# Mutating a minibinder against a nucleotide pyrophosphohydrolase

A tyrosine sits between a leucine-rich patch and a run of acidic residues on the helical surface of the target, a nucleotide pyrophosphohydrolase from an Acidobacteriota bacterium. The binder is a 79-residue minibinder. All structures and binding effects here are computed, not measured.

Target sequence: MSLLPLTPPQSSDSNTNWRDLYRAALLELDPSKLAQRVAEAESAVTAKANELFRNGDGNSEESEDLSDALYALQALRSVLKHASTTVDKPNDMEVA

Starting design: SVREKIDKIWEKAKGMSEDEAIFYASLSIFRLVRRYGVDPVEVAETVKEVLKEREGELKYVAIEEALEKVADIIILEAN

Predicted complex (target, then binder):
């Protein structure tokens, strides 16, 4: 029973893992595509975190990275909300 | 001390592949804000300062581009 993660087998069947999705979201420049990237990354991060927690690996380096990645993706989600507000443009001064 | 923490991130990222450096450094910077409670503006400004002062040390422009975005995201989140 190897502790080798599922990552090696996943690379043979799936090109998608939470690390790749996280990087894609971080590097995405198109606000319209960013929403999809963030949603996909958050789903993958959450799913992996739950898997590790259930398996008793909740204090692993990966679990810590997942926690921090989720916060980063939530910050990116906030950028998306500001991007929608930015369509109104700063000169609209919505705060007023 | 924020500068020292960020300098340590750079030191470790220098030994990493492009993908690993982006992953490690971005998460480590965000961790300063989330876990250590450091002022987001201070973190973001320090990251930008280090990017300028230590330009080229990470060897891959993609890493520096990603970290610039991290700093921008942190500032936007704080607003």
């Amino acid at each position: 029973m190897s502790l080798l993660p599922l990552t090696p087998p996943q690379s043979s069947d799936s090109n998608t893992n939470w690390r790749d999705l996280y990087r894609a979201a971080l590097l995405e420049l198109d606000p319209s595509k960013l929403a999809q990237r963030v949603a996909e990354a958050e789903s993958a991060v959450t799913a992996k975190a739950n898997e590790l927690f259930r398996n008793g690996d909740g204090n692993s380096e990966e679990s810590e990275d997942l926690s921090d990645a989720l916060y980063a993706l939530q910050a990116l989600r906030s950028v998306l909300k500001h991007a929608s507000t930015t369509v109104d443009k700063p000169n609209d001064m919505e705060v007023a | 001390s924020v500068r020292e923490k960020i300098d340590k991130i750079w030191e470790k990222a220098k030994g990493m592949s492009e993908d690993e450096a982006i992953f490690y450094a971005s998460l480590s910077i965000f961790r300063l804000v989330r876990r250590y409670g450091v002022d987001p503006v201070e973190v973001a400004e320090t990251v930008k300062e280090v990017l300028k002062e230590r330009e080229g040390e990470l060897k891959y422009v993609a890493i520096e581009e990603a970290l610039e975005k991290v700093a921008d995201i942190i500032i936007l989140e704080a607003n």

The binder's helix 2 lies across that tyrosine, Y22, and the target's acidic D65 and D68. Its helix 4 meets target L26, A75 and V79. Each mutant is made from, and compared with, the best design so far.

## 1. R31K and A66R

Binder R31 forms salt bridges with target D65 and D68, while A66 grazes target L26 and L27. The mutant is a poorer predicted binder. K31 keeps only D68, and R66 brings positive charge near target R23, which loses its packing with the binder. Either mutation could be responsible.

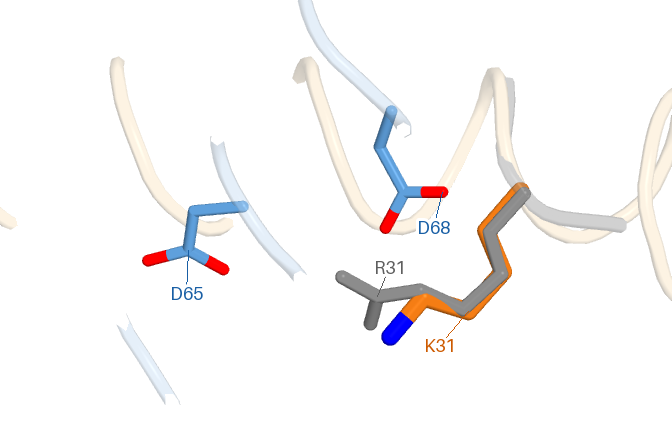
R31K beside target D65 and D68, with the old side chain gray, the new one orange and target residues blue. In every panel, a dashed line is a polar contact in that particular model; the discussion ignores those that don't recur across predictions.

## 2. L27I and L76R

Binder L27 packs on target Y22, D65, D68 and A69, and binder L76 on target V79. The pair is predicted to be tolerated, without gain, and is not kept. I27 loses D65 but remains hydrophobic, and R76 still reaches V79, probably with its aliphatic stem.

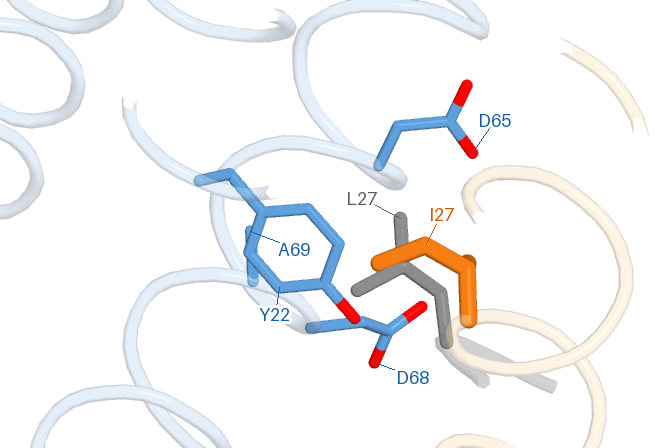
L27I with target Y22, D65, D68 and A69.

## 3. F23L

Binder F23 rests against target W18, R19, Y22 and D65. Leucine gives a better predicted binder and is carried forward. It keeps the same partners except D65, so a smaller hydrophobic side chain may fit without crowding that carboxylate.

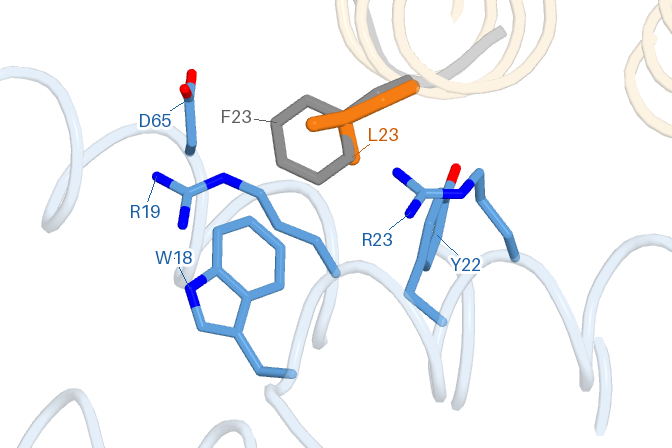
F23L with target W18, R19, Y22, R23 and D65.

## 4. R31K and A66E

Binder R31 pairs with target D65 and D68, and A66 lies at the edge of target L26 and L27. These mutations are predicted to be severely damaging. K31 again loses D65, while E66 packs on target L27 and neighboring contacts to both leucines disappear. The shortened reach at 31 and a charge beside the leucines are both plausible causes.

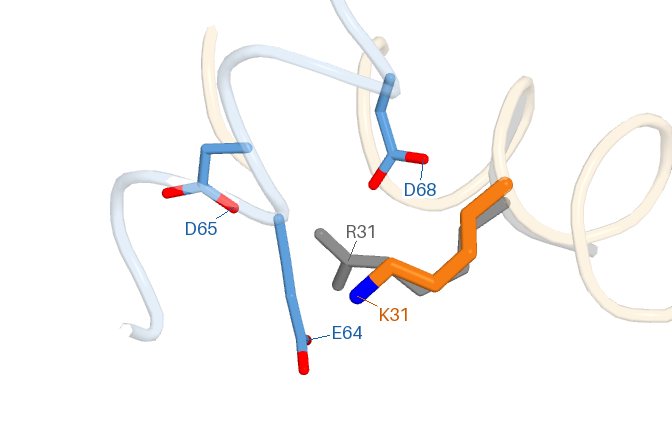
R31K with target E64, D65 and D68.

## 5. K69R

Binder K69 packs on target L26 and hydrogen-bonds to the backbone of target L26 and E28. The mutation is predicted to be advantageous and is kept. R69 retains those bonds and packs on target L29 instead. Its broad guanidinium group may suit the backbone carbonyls at this helix end.

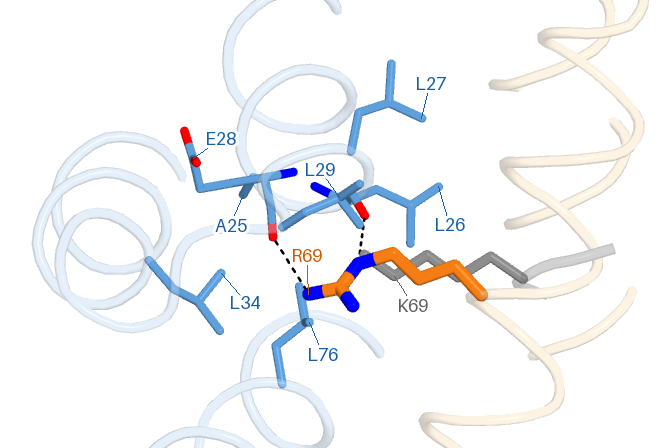
K69R with target L26, L27, E28 and L29.

## 6. I73F

Binder I73 packs on target A75, L76 and V79. With phenylalanine, the design is a poorer predicted binder. The ring gains target L26 but leaves A75, suggesting that a compact branched side chain fits better.

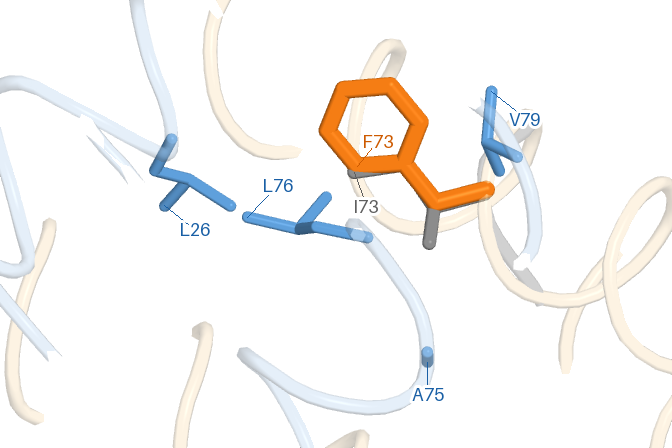
I73F with target L26, A75, L76 and V79.

## 7. D19K

Binder D19 packs on target R23 and hydrogen-bonds to it through the backbone. Predicted binding is essentially unchanged, and D19 stays. K19 still packs on R23 despite their like charges, so charge seems to matter little here.

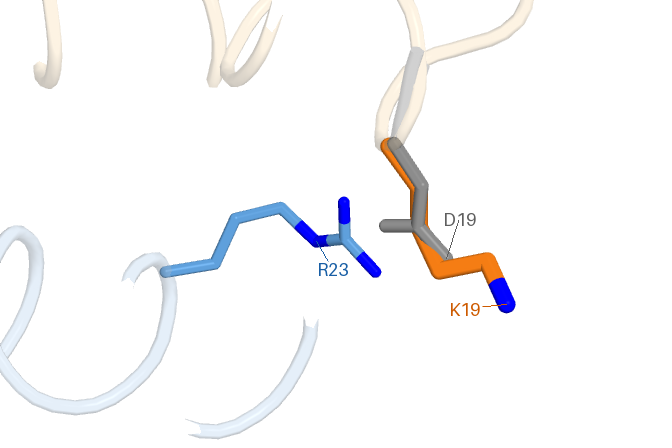
D19K beside target R23.

## 8. S26K and V33M

Binder S26 hydrogen-bonds to target Y22, and V33 packs on target Y71. The result is a much poorer predicted binder. The pose shifts: K26 trades Y22 for target L26, and binder L23 leaves target W18, although M33 keeps Y71. Lysine may be too long for the serine's space, but its effect is not isolated.

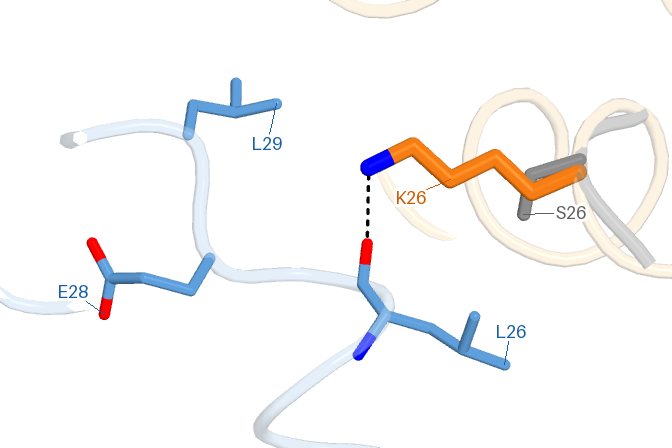
S26K with target L26, E28 and L29, the old binder laid onto the new pose.

## 9. S26Q and R34K

Binder S26 bonds to target Y22, while R34 packs on target S67, D68 and Y71 and forms a salt bridge with D68. Together the mutations are predicted to be severely damaging. No reliable binding arrangement emerges, so new contacts cannot be assigned. A longer side chain at 26 is again a suspect.

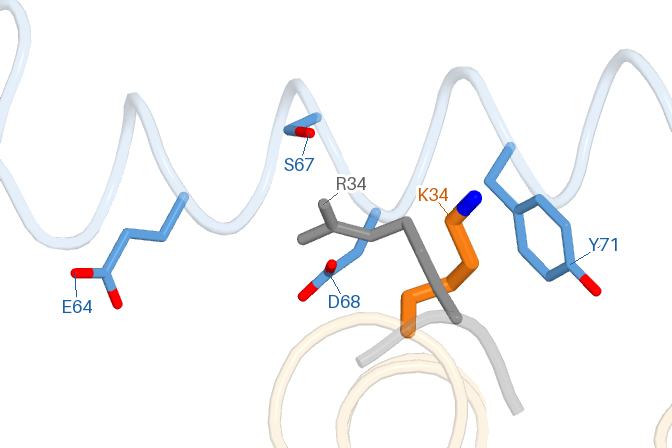
R34K with target E64, S67, D68 and Y71.

## 10. L27N

Binder L27 nestles among target Y22, D65, D68 and A69. Asparagine makes a far poorer predicted binder. N27 hydrogen-bonds to Y22 but loses the other partners, and binder L23 slips off target W18. A polar bond apparently cannot replace hydrophobic filling here.

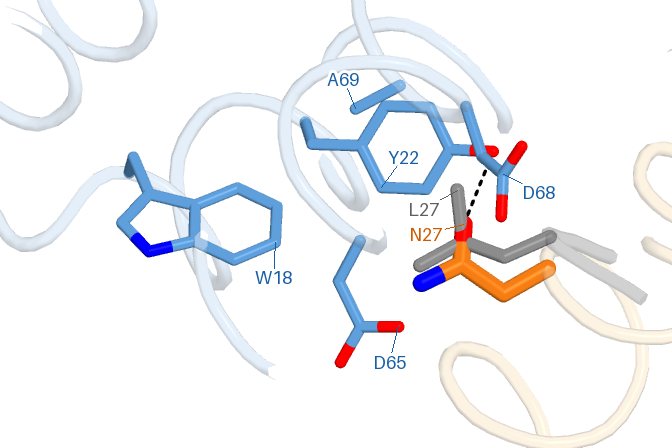
L27N with target W18, Y22, D65, D68 and A69.

## 11. L23W and L27Y

Binder L23 touches target W18, R19 and Y22, and binder L27 spans target Y22, D65, D68 and A69. The aromatic pair is predicted to be highly damaging. W23 extends to D65, while Y27 hydrogen-bonds to D65 but loses Y22 and A69. The rings are probably too bulky together.

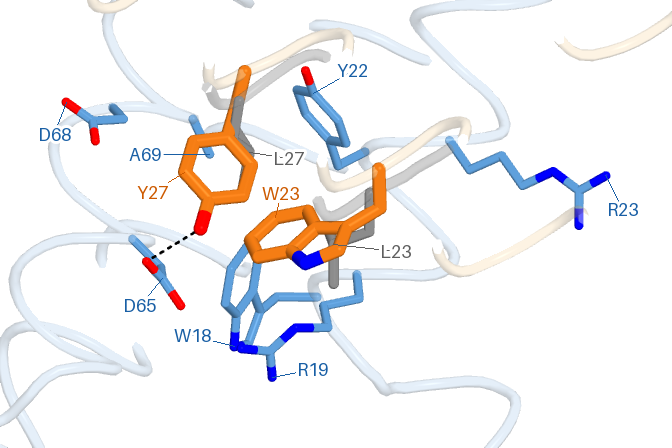
L23W and L27Y with target W18, R19, Y22, D65, D68 and A69.

## 12. D19E

Binder D19 lies against target R23, with a backbone hydrogen bond. Glutamate is predicted to be tolerated but brings no advantage and is dropped. E19 keeps the packing without the bond, again suggesting a permissive position.

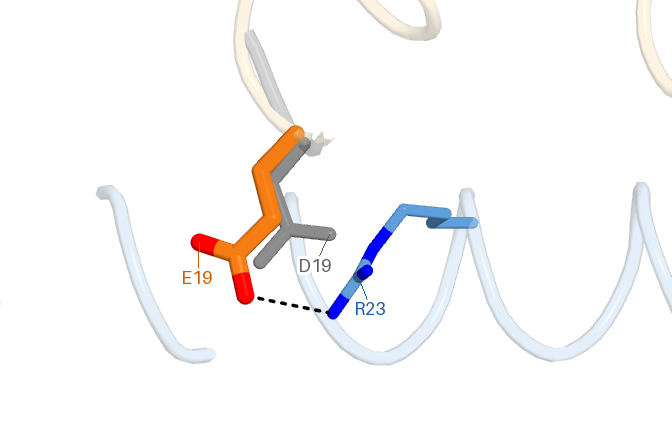
D19E beside target R23.

## 13. L23K and L76M

Binder L23 packs on target W18, R19 and Y22, and binder L76 on target V79 and H82. This mutant is a poorer predicted binder. M76 keeps its partners, whereas K23 abandons W18 and Y22 and forms a salt bridge with target D20. Lost packing on the aromatics is the likelier cause.

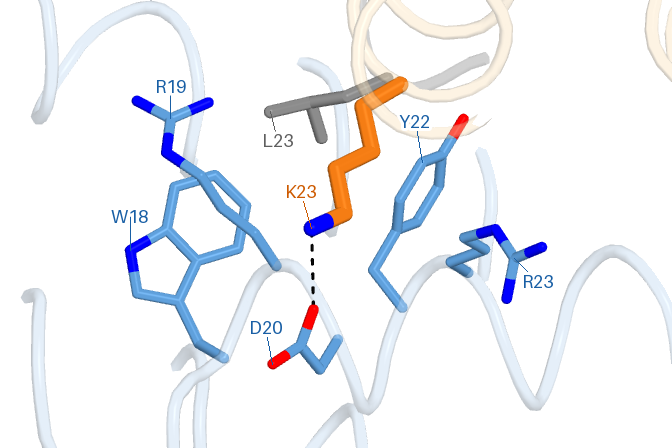
L23K with target W18, R19, D20, Y22 and R23.

## 14. R34K

Binder R34 lies along target S67, D68 and Y71, pairing with D68. Lysine is predicted to be neutral, and R34 stays. K34 keeps Y71, and hydrogen bonds to S67 may offset the lost salt bridge. This points to S26Q, alone or in combination, as the problem in mutant 9.

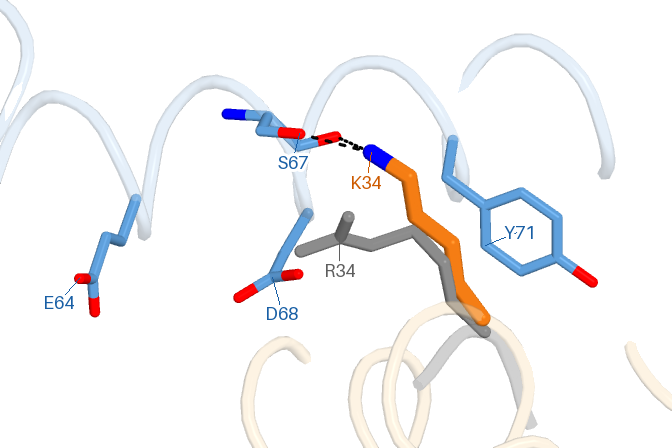
R34K with target E64, S67, D68 and Y71.

## 15. L23F and L27I

Binder L23 and L27 share target Y22, with L23 also on target W18 and R19, and L27 on target D65, D68 and A69. The pair is predicted to be damaging. F23 regains D65 and I27 loses it. Mutants 2 and 3 suggest that the returning phenylalanine is the main cost.

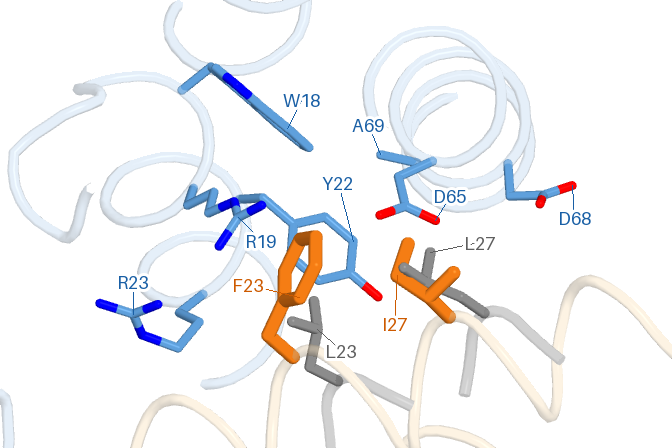
L23F and L27I with target W18, R19, Y22, D65, D68 and A69.

## 16. L23F and R34M

Binder L23 covers target W18, R19 and Y22, while R34 contacts target S67, D68 and Y71. The mutant is a much poorer predicted binder. F23 again reaches target D65, M34 holds only Y71, and binder F30 and V33 lose that ring. Removing a positive charge beside D68 probably compounds the cost of phenylalanine.

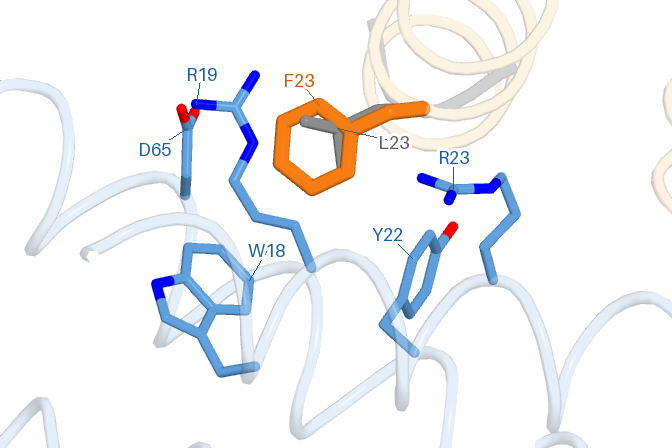
L23F with target W18, R19, Y22, R23 and D65.

## 17. V70F

Binder V70 packs on target L26. Phenylalanine is predicted to be strongly damaging. The ring adds target A72 and L76, but binder R69 loses target L29 and binder L76 loses target V79. The extra bulk may lever helix 4 away.

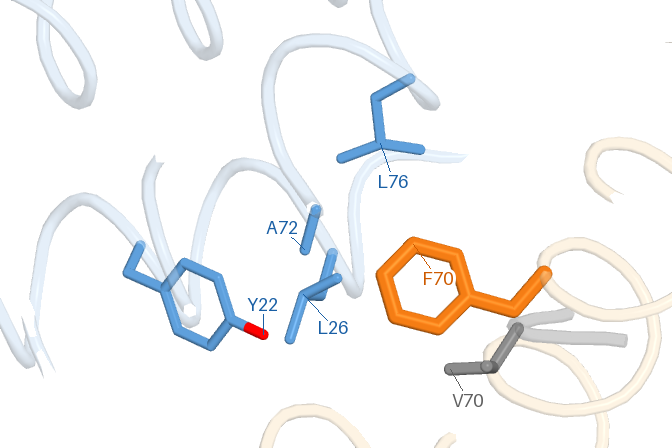
V70F with target Y22, L26, A72 and L76.

## 18. K5R and E77N

Binder K5, in helix 1, has no lasting target contact, and E77 packs on target A75 and S78. The mutant is a better predicted binder, and both mutations are carried forward. R5 stays off the interface and N77 keeps the same partners, so the contacts do not explain the gain.

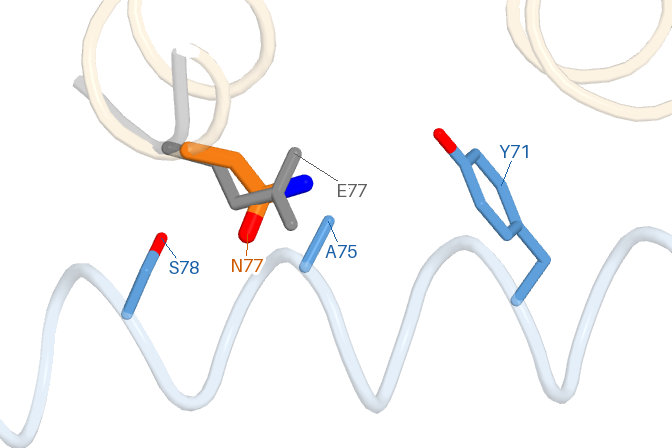
E77N with target Y71, A75 and S78.

## 19. V33I and V43A

Binder V33 touches target Y71, while V43, in helix 3, makes no steady target contact. The pair is predicted to be advantageous and is kept. I33 stays on Y71, A43 remains off the interface, and binder R34 gains a salt bridge with target E64. Fuller coverage of Y71 or a small internal adjustment could be responsible.

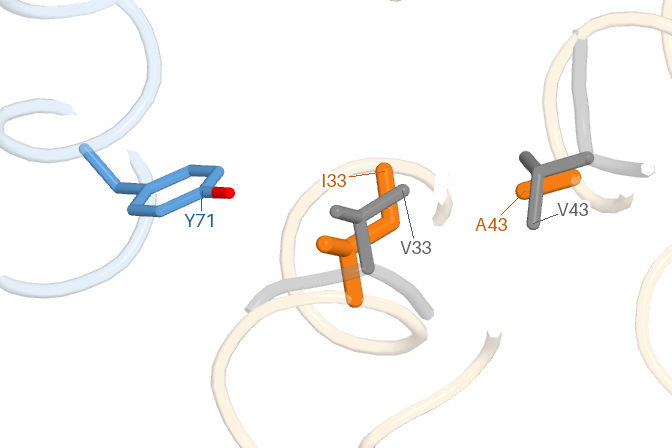
V33I and V43A with target Y71.

## The resulting design

Mutant 19 is the best overall, carrying K5R, F23L, V33I, V43A, K69R and E77N. It is a far better predicted binder than the start, with a confidently modelled interface.

Final design: SVRERIDKIWEKAKGMSEDEAILYASLSIFRLIRRYGVDPVEAAETVKEVLKEREGELKYVAIEEALERVADIIILNAN

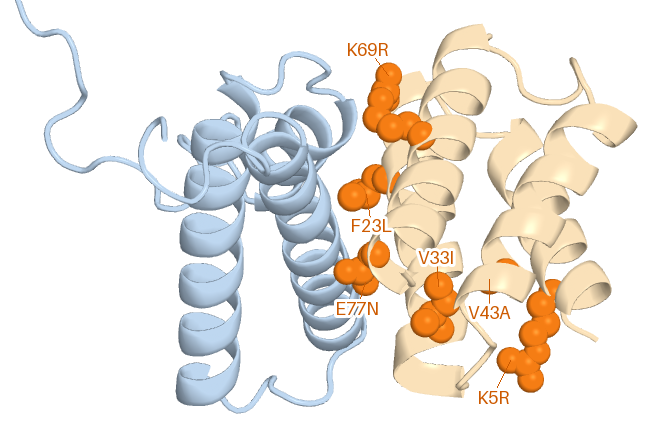
The whole final complex, with the target pale blue, the binder pale orange and side chains that differ from the start as orange spheres.

## What this target wants

Around target Y22, the predictions favor medium-sized hydrophobic side chains: leucine at binder 23 and leucine or isoleucine at 27, with a small hydrogen-bonding serine at 26. Binder F30 and I33 cover target Y71. The acidic stretch of target E61, E64, D65 and D68 is met by binder arginines at 31, 34 and 35, with lysine acceptable at 34.

On helix 4, the predictions favor arginine at 69 beside target L29, and compact V70 and I73 against the target's hydrophobic patch. Binder L76 and N77 complete the contact near target S78 and V79. Position 19 accepts either charge.

The predictions disfavor aromatics at binder 23, 70 and 73, and asparagine at 27. On evidence from paired mutations only, they also disfavor lysine at 23, long side chains at 26, tyrosine at 27, methionine at 34, and lysine at 31 together with a charge at 66.